Q: The target is a helix-turn-helix protein from Dinghuibacter, possibly a single domain of it: MEEKDTIWLGKFAAHLAGLMEAKGMSQRRLATLSGISLGKINKVVHAKANLTLTTLRKLAEGLDLPPSKLLDFDAE

The starting minibinder is: SKEEKKIIFAILDIIKAILLPILDILVAMYDKAEEEEKKEEGKKREKLEEEKKILSEITQIVINIQSIIFDIKRQ

Co-folded model of the target and the binder:
């Protein structure tokens, strides 16, 4: 994993946390709605797990957002 | 050099803006095809794996674009 991959993962995790906060959603609630384990959610939120297409799709479903919203965070 | 970075950033941002709506459409089509595959094992599974590969490549392109943009902003 290159340094820029780690940086990207950190920014994604921060964006995801912001989306969860906007929806008032806990990690446990997101795990329930997405079907992703709570442990996996915790790793993603702390930038400790690579994002796969499957994880992206499930997170988007759990948040009730289009997948593009999860990736739309470089405007900051 | 600053002017060149602004142009590169703008081009990459436009490409990302085009890819994001396409990704949404393709994911929706993939999810629908995945539901149908549960009834028609075999043929649809092979096709579904091809679609998954294409979606994974597009997703990676968006991630790579974002990484490049972050690198430019840090310079």
């Amino acid at each position: 994993m290159e340094e820029k991959d780690t940086i990207w993962l950190g920014k994604f995790a921060a964006h995801l946390a912001g989306l969860m906060e906007a929806k008032g959603m806990s990690q446990r609630r997101l795990a329930t709605l997405s079907g992703i384990s709570l442990g996996k959610i915790n790793k993603v939120v702390h930038a400790k797990a690579n994002l796969t297409l499957t994880t992206l799709r499930k997170l988007a479903e759990g948040l009730d957002l289009p997948p593009s919203k999860l990736l739309d965070f470089d405007a900051e | 050099s600053k002017e060149e970075k602004k142009i590169i950033f703008a081009i990459l941002d436009i490409i990302k803006a085009i890819l994001l709506p396409i990704l949404d459409i393709l994911v929706a089509m993939y999810d629908k095809a995945e539901e149908e595959e549960k009834k028609e094992e075999g043929k649809k599974r092979e096709k579904l794996e091809e679609e998954k590969k294409i979606l994974s490549e597009i997703t990676q392109i968006v991630i790579n674009i974002q990484s490049i943009i972050f690198d430019i902003k840090r310079q």

A: All structures and mutation effects here are computed predictions, not measurements.

Q: Binder F70, in helix 2, rests against target W8, K11, F73 and D74. Is the F70→M mutant predicted to bind worse than the starting template?

A: No, they're comparable, and F70 stays. Methionine meets target I7, W8, K11 and A75, so a flexible hydrophobic chain seems able to replace the ring.

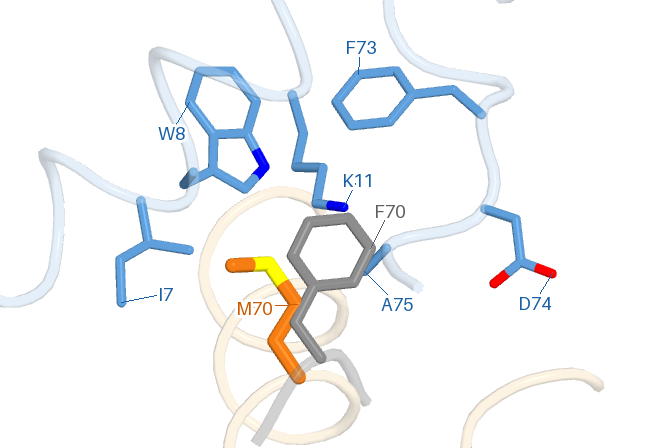
F70→M beside target I7, W8, K11, F73, D74 and A75, with the old side chain gray, the new one orange and the target's residues blue. The close-ups each come from a single predicted structure, whose polar contacts are dashed; the discussion ignores those that don't recur across predictions.

Q: Binder D71 grazes target K4. Would D71→E be a predicted gain or loss for binding?

A: Neither, so D71 remains. Glutamate keeps the charge but finds no lasting contact, and probably had little to lose.

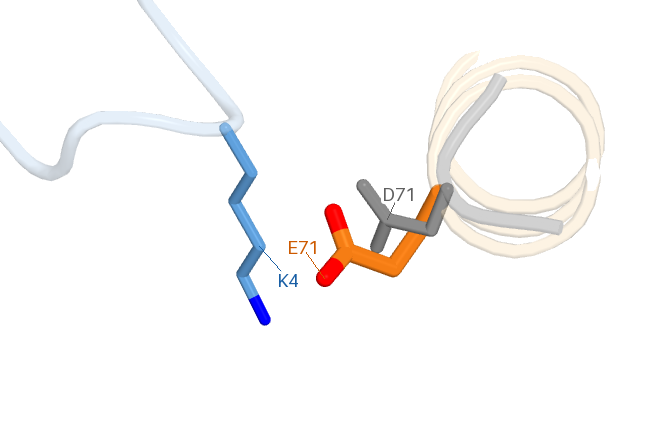
D71→E near target K4.

Q: In binder helix 1, L20 lies against target S68, L71 and D72, while L23 brushes L56 and L71. With L20→R and L23→F together, is binding predicted to weaken?

A: No, it improves, and both enter the template. R20 forms a salt bridge with target D72, and F23 settles against P67, S68 and L71. Helix 2 contacts also shift, with binder K73 gaining a salt bridge to target D74. Charge pairing or fuller packing could help, but neither mutation can be credited alone.

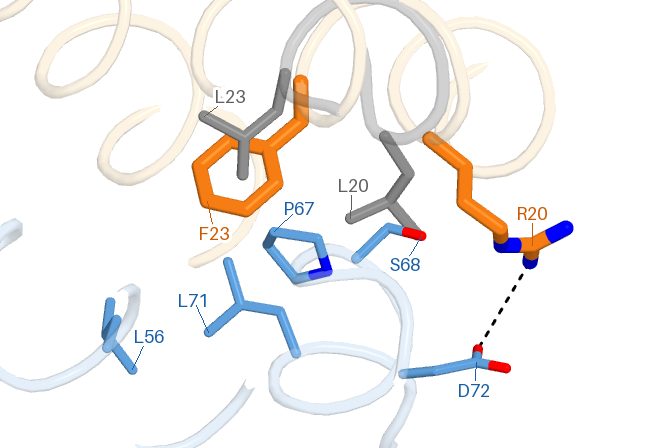
L20→R and L23→F with target L56, P67, S68, L71 and D72.

Q: Binder D71 now leans on target K4. Would D71→F likely compromise the modelled hold?

A: Yes, likely, so it is not kept. The ring reaches target K4, I7 and W8, yet the added contact doesn't pay. Losing a negative charge beside K4 may be the cost.

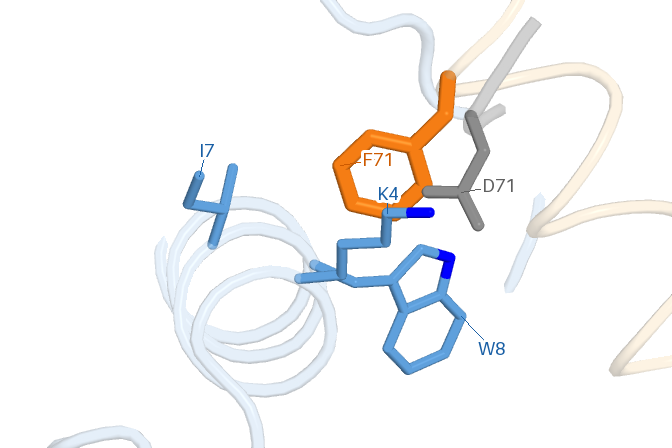
D71→F with target K4, I7 and W8.

Q: Binder K16, in helix 1, makes a salt bridge with target D74. Is K16→R expected to harm binding?

A: Yes, severely, and K16 stays. The mutant cannot be placed reliably on the target. Arginine is also positive, so lysine's size or geometry may matter too.

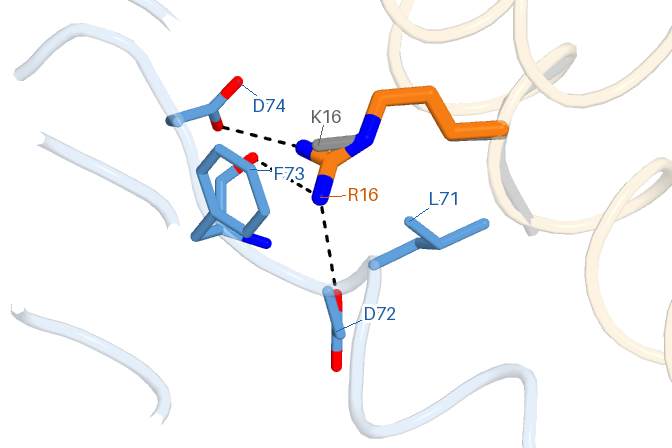
K16→R with target L71, D72, F73 and D74.

Q: Binder F23 covers target P67, S68 and L71, and binder R74 touches I7 and A75. Would skipping the mutant with F23→L and R74→H mean missing a better predicted binder?

A: No, predicted binding falls sharply, and neither is kept. No dependable complex emerges, so the loss of a ring at 23 can't be separated from the loss of reach and charge at 74.

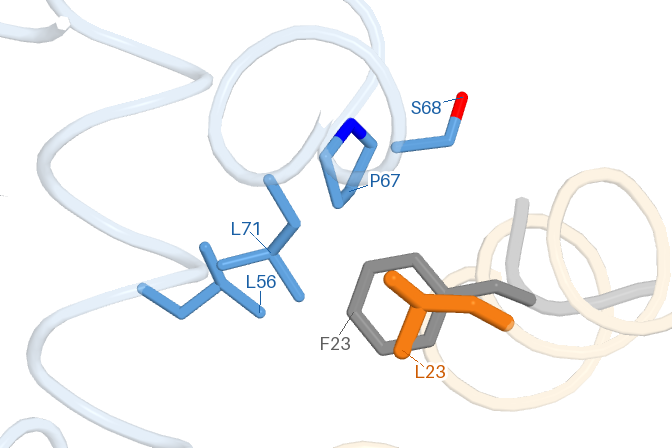
F23→L with target L56, P67, S68 and L71.

Q: Binder F70 now nestles among target I7, W8, K11, F73, D74 and A75. Is F70→Y predicted to bind worse than the template?

A: Yes, worse, so F70 stays. The binding arrangement becomes uncertain. Since methionine is tolerated, the added hydroxyl may be too polar or too long for this largely hydrophobic pocket.

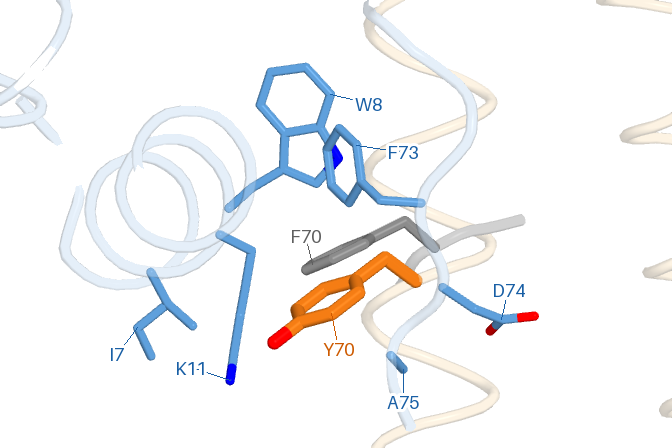
F70→Y with target I7, W8, K11, F73, D74 and A75.

Q: Binder K16 pairs with target D74, and binder S67, in helix 2, skims W8. Would K16→Y with S67→W be a predicted gain or loss?

A: A large loss, with no trustworthy placement, and both are discarded. The salt bridge is removed and considerable bulk added, and either could be responsible.

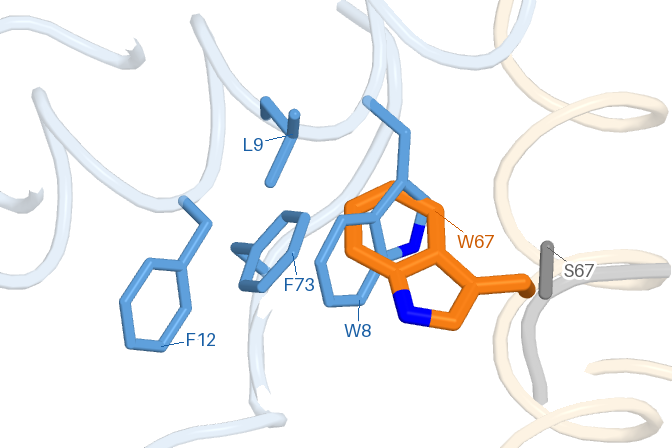
S67→W, overlaid on the template's pose, with target W8, L9, F12 and F73.

Q: Binder D24, in helix 1, hydrogen-bonds to the side chain and backbone of target S68. Is D24→G predicted to bind less well?

A: Yes, far less well, so D24 stays. The position on the target is unresolved. Glycine has no side chain to make those bonds and may also loosen the helix.

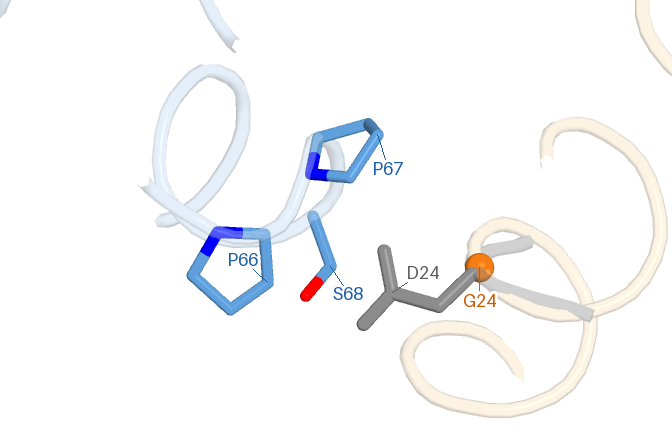
D24→G, overlaid on the template's pose, with target P66, P67 and S68.

Q: Would K16→S, at the binder lysine paired with target D74, likely compromise the modelled hold?

A: Yes, badly, and the template is unchanged. No convincing complex forms in the prediction. Serine is short and neutral, so it presumably cannot replace the link to D74.

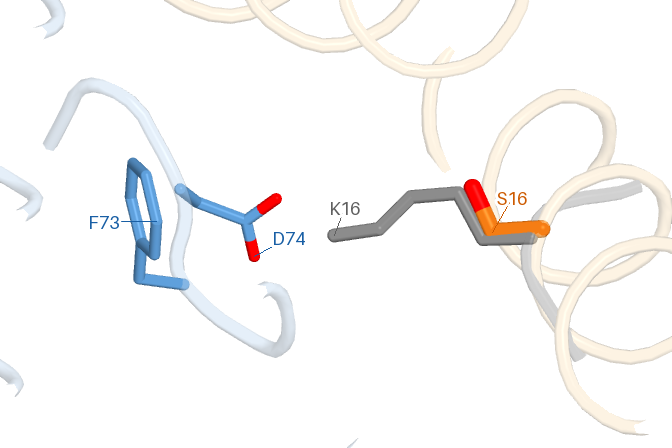
K16→S, overlaid on the template's pose, with target F73 and D74.

Q: Binder R20 touches target S68 and forms a salt bridge with D72. Is R20→Y expected to harm binding?

A: No, it is predicted to help greatly, and Y20 joins the template. Tyrosine lies across target S68, L71 and D72 and hydrogen-bonds to the L71 backbone. Binder F23 also reaches target L56, and binder Q66 hydrogen-bonds to W8. A broad ring with a polar tip seems to suit this loop better than a charge pair.

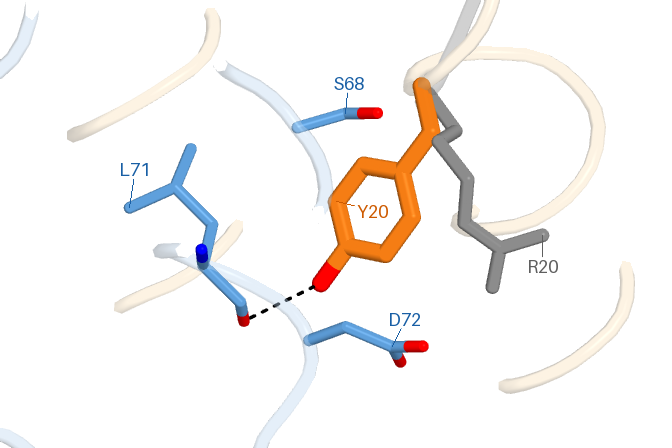
R20→Y with target S68, L71 and D72.

Q: Binder S67 now sits against target K4. Would skipping S67→F mean missing a better predicted binder?

A: Yes, it is predicted to bind better and becomes the template. The ring contacts target K4, D5 and W8, probably covering helix surface that serine leaves open. Binder K16 also gains a hydrogen bond to the target F73 backbone.

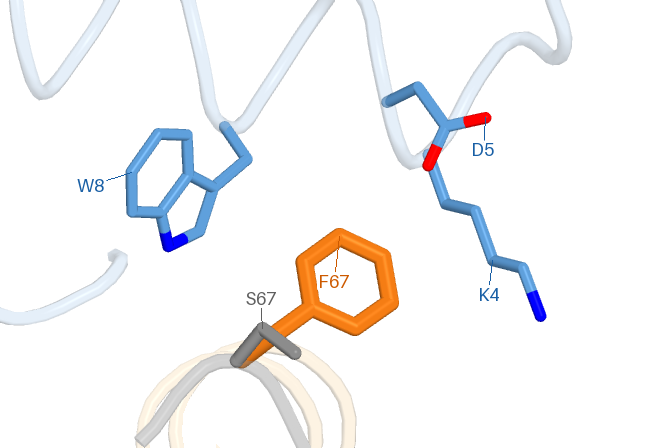
S67→F with target K4, D5 and W8.

Q: Binder V27, in helix 1, touches target R57 and P67, while binder F70 fills the pocket around W8 and F73. Is the mutant with V27→M and F70→V predicted to bind worse?

A: Yes, worse, and neither carries forward. M27 additionally reaches target L56, but V70 loses I7 and A75, and binder K16 loses its backbone bond. Valine may underfill the pocket, though M27 could share the blame.

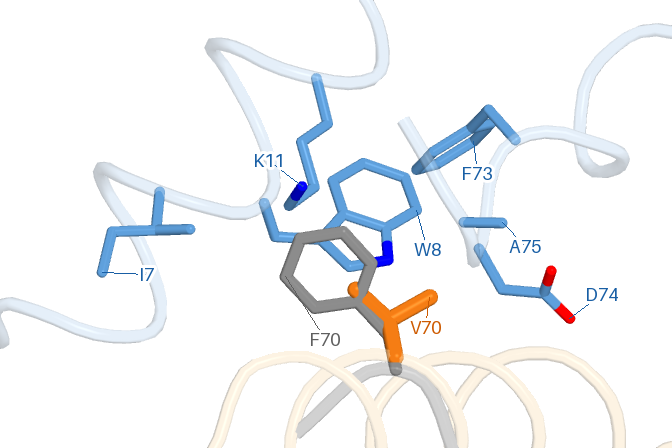
F70→V with target I7, W8, K11, F73, D74 and A75.

Q: Binder K16 engages both target D74 and the F73 backbone. Would K16→Y alone be a predicted gain or loss?

A: A large loss, so K16 stays. The placement is again unreliable. With arginine, serine and tyrosine all faring poorly, the site appears to need lysine's slim, positively charged tip.

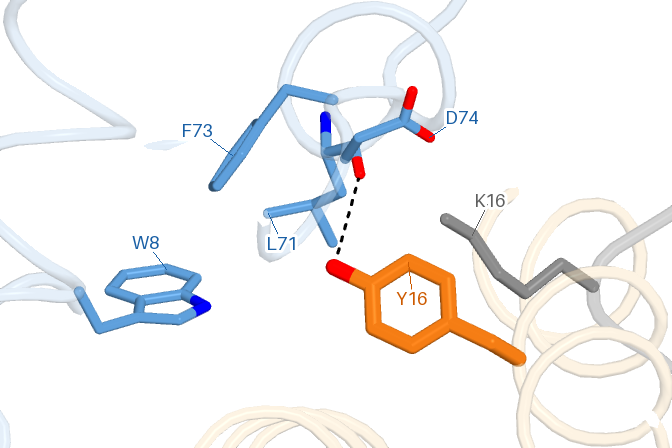
K16→Y with target W8, L71, F73 and D74.

Q: Binder F23 spans target L56, P67, S68 and L71. Is F23→L alone predicted to bind less well?

A: No, about as well, and F23 is retained. Leucine keeps only target S68, but binder I63 picks up L56 and L71, perhaps compensating. This casts suspicion on R74→H in the earlier pair, although that template differed.

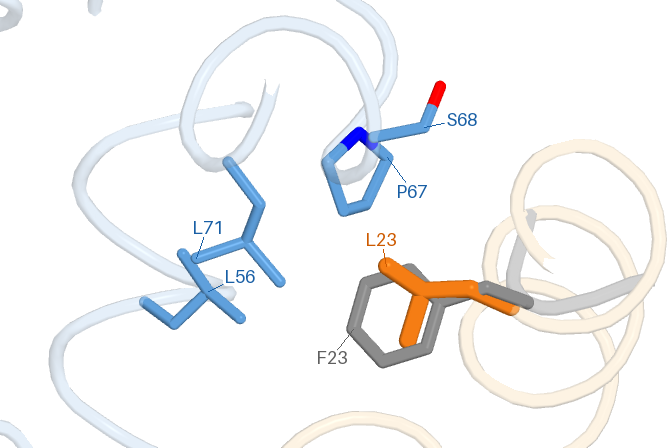
F23→L with target L56, P67, S68 and L71.

Q: Binder F23 occupies that same patch, and binder R74 lies along target K4, I7 and A75. Would F23→Y with R74→Y likely compromise the modelled hold?

A: Yes, severely, and both are left out. No reliable arrangement is found. A hydroxyl among the target's leucines could be costly, but this pair doesn't isolate it.

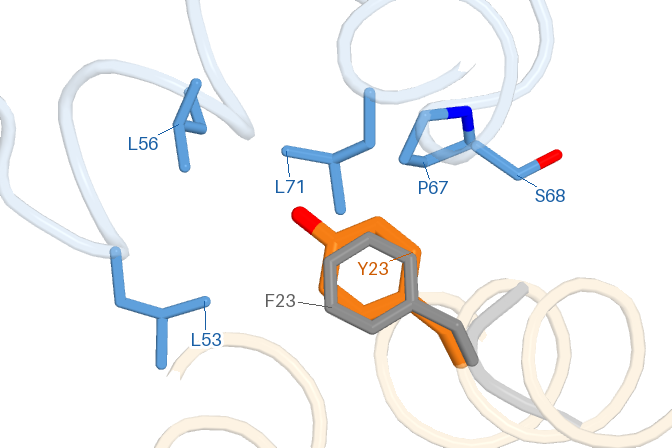
F23→Y with target L53, L56, P67, S68 and L71.

Q: Binder D24 hydrogen-bonds to target S68 and now also touches P66. Is D24→N expected to harm binding?

A: Yes, likely, so D24 remains. Asparagine keeps the S68 bonds but loses P66. A charged carboxylate probably accepts those bonds more strongly, especially at the start of a target helix, where negative charge is favored.

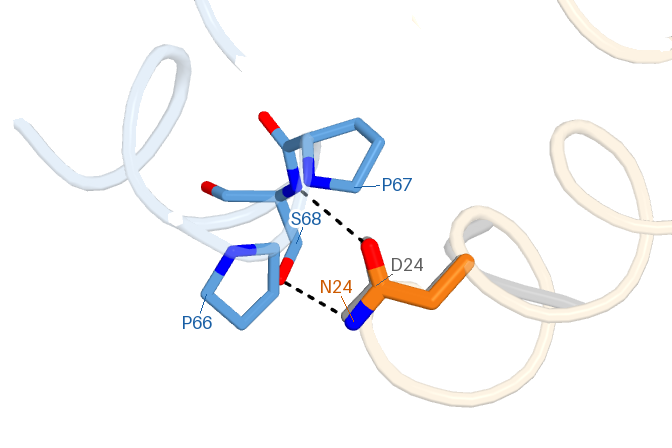
D24→N with target P66, P67 and S68.

Q: Binder R74 touches target K4, I7 and A75. Would skipping R74→Y alone mean missing a better predicted binder?

A: No, predicted binding declines, and R74 stays. Tyrosine keeps target I7 and A75 but loses K4, which forms a salt bridge with binder D71 instead. Arginine's reach or charge may matter, though the contacts don't settle it. The loss is smaller than with F23→Y included, suggesting that mutation adds harm.

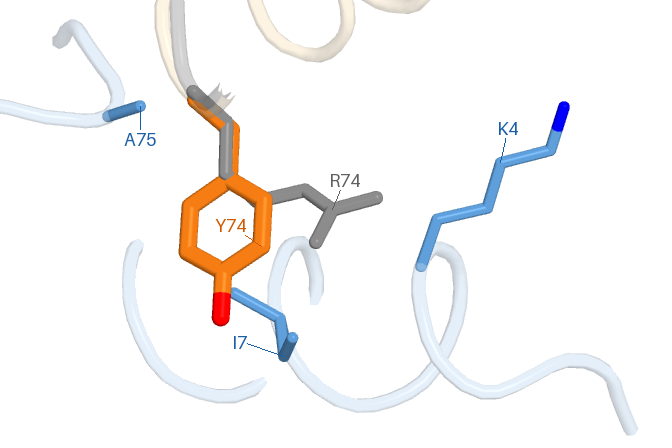
R74→Y with target K4, I7 and A75.

Q: Which design is best overall?

A: The template carrying L20→Y, L23→F and S67→F, with a confidently modelled interface and far better predicted binding than the start: SKEEKKIIFAILDIIKAILYPIFDILVAMYDKAEEEEKKEEGKKREKLEEEKKILSEITQIVINIQFIIFDIKRQ

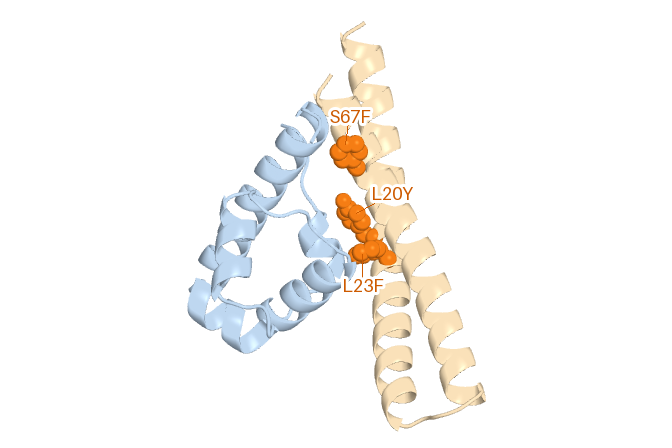
The whole final complex, with the target pale blue, the binder pale orange and side chains that differ from the start as orange spheres.

Q: What does this target want from a binder?

A: On binder helix 1, the predictions favor lysine at 16 for target D74, tyrosine at 20 for the L71 backbone and its surroundings, and aspartate at 24 for S68. Position 23 accepts phenylalanine or leucine. Binder D31 and E34 form salt bridges with target R57, though they go untested.

On helix 2, they favor phenylalanine at 67 and a sizeable nonpolar side chain at 70, both against target W8, which the untested binder Q66 also hydrogen-bonds. An acidic residue at 71 and arginine at 74 suit the area around target K4.

They disfavor replacing binder K16 or D24, even with close relatives, along with phenylalanine at 71 and tyrosine at 70, 74 and probably 23.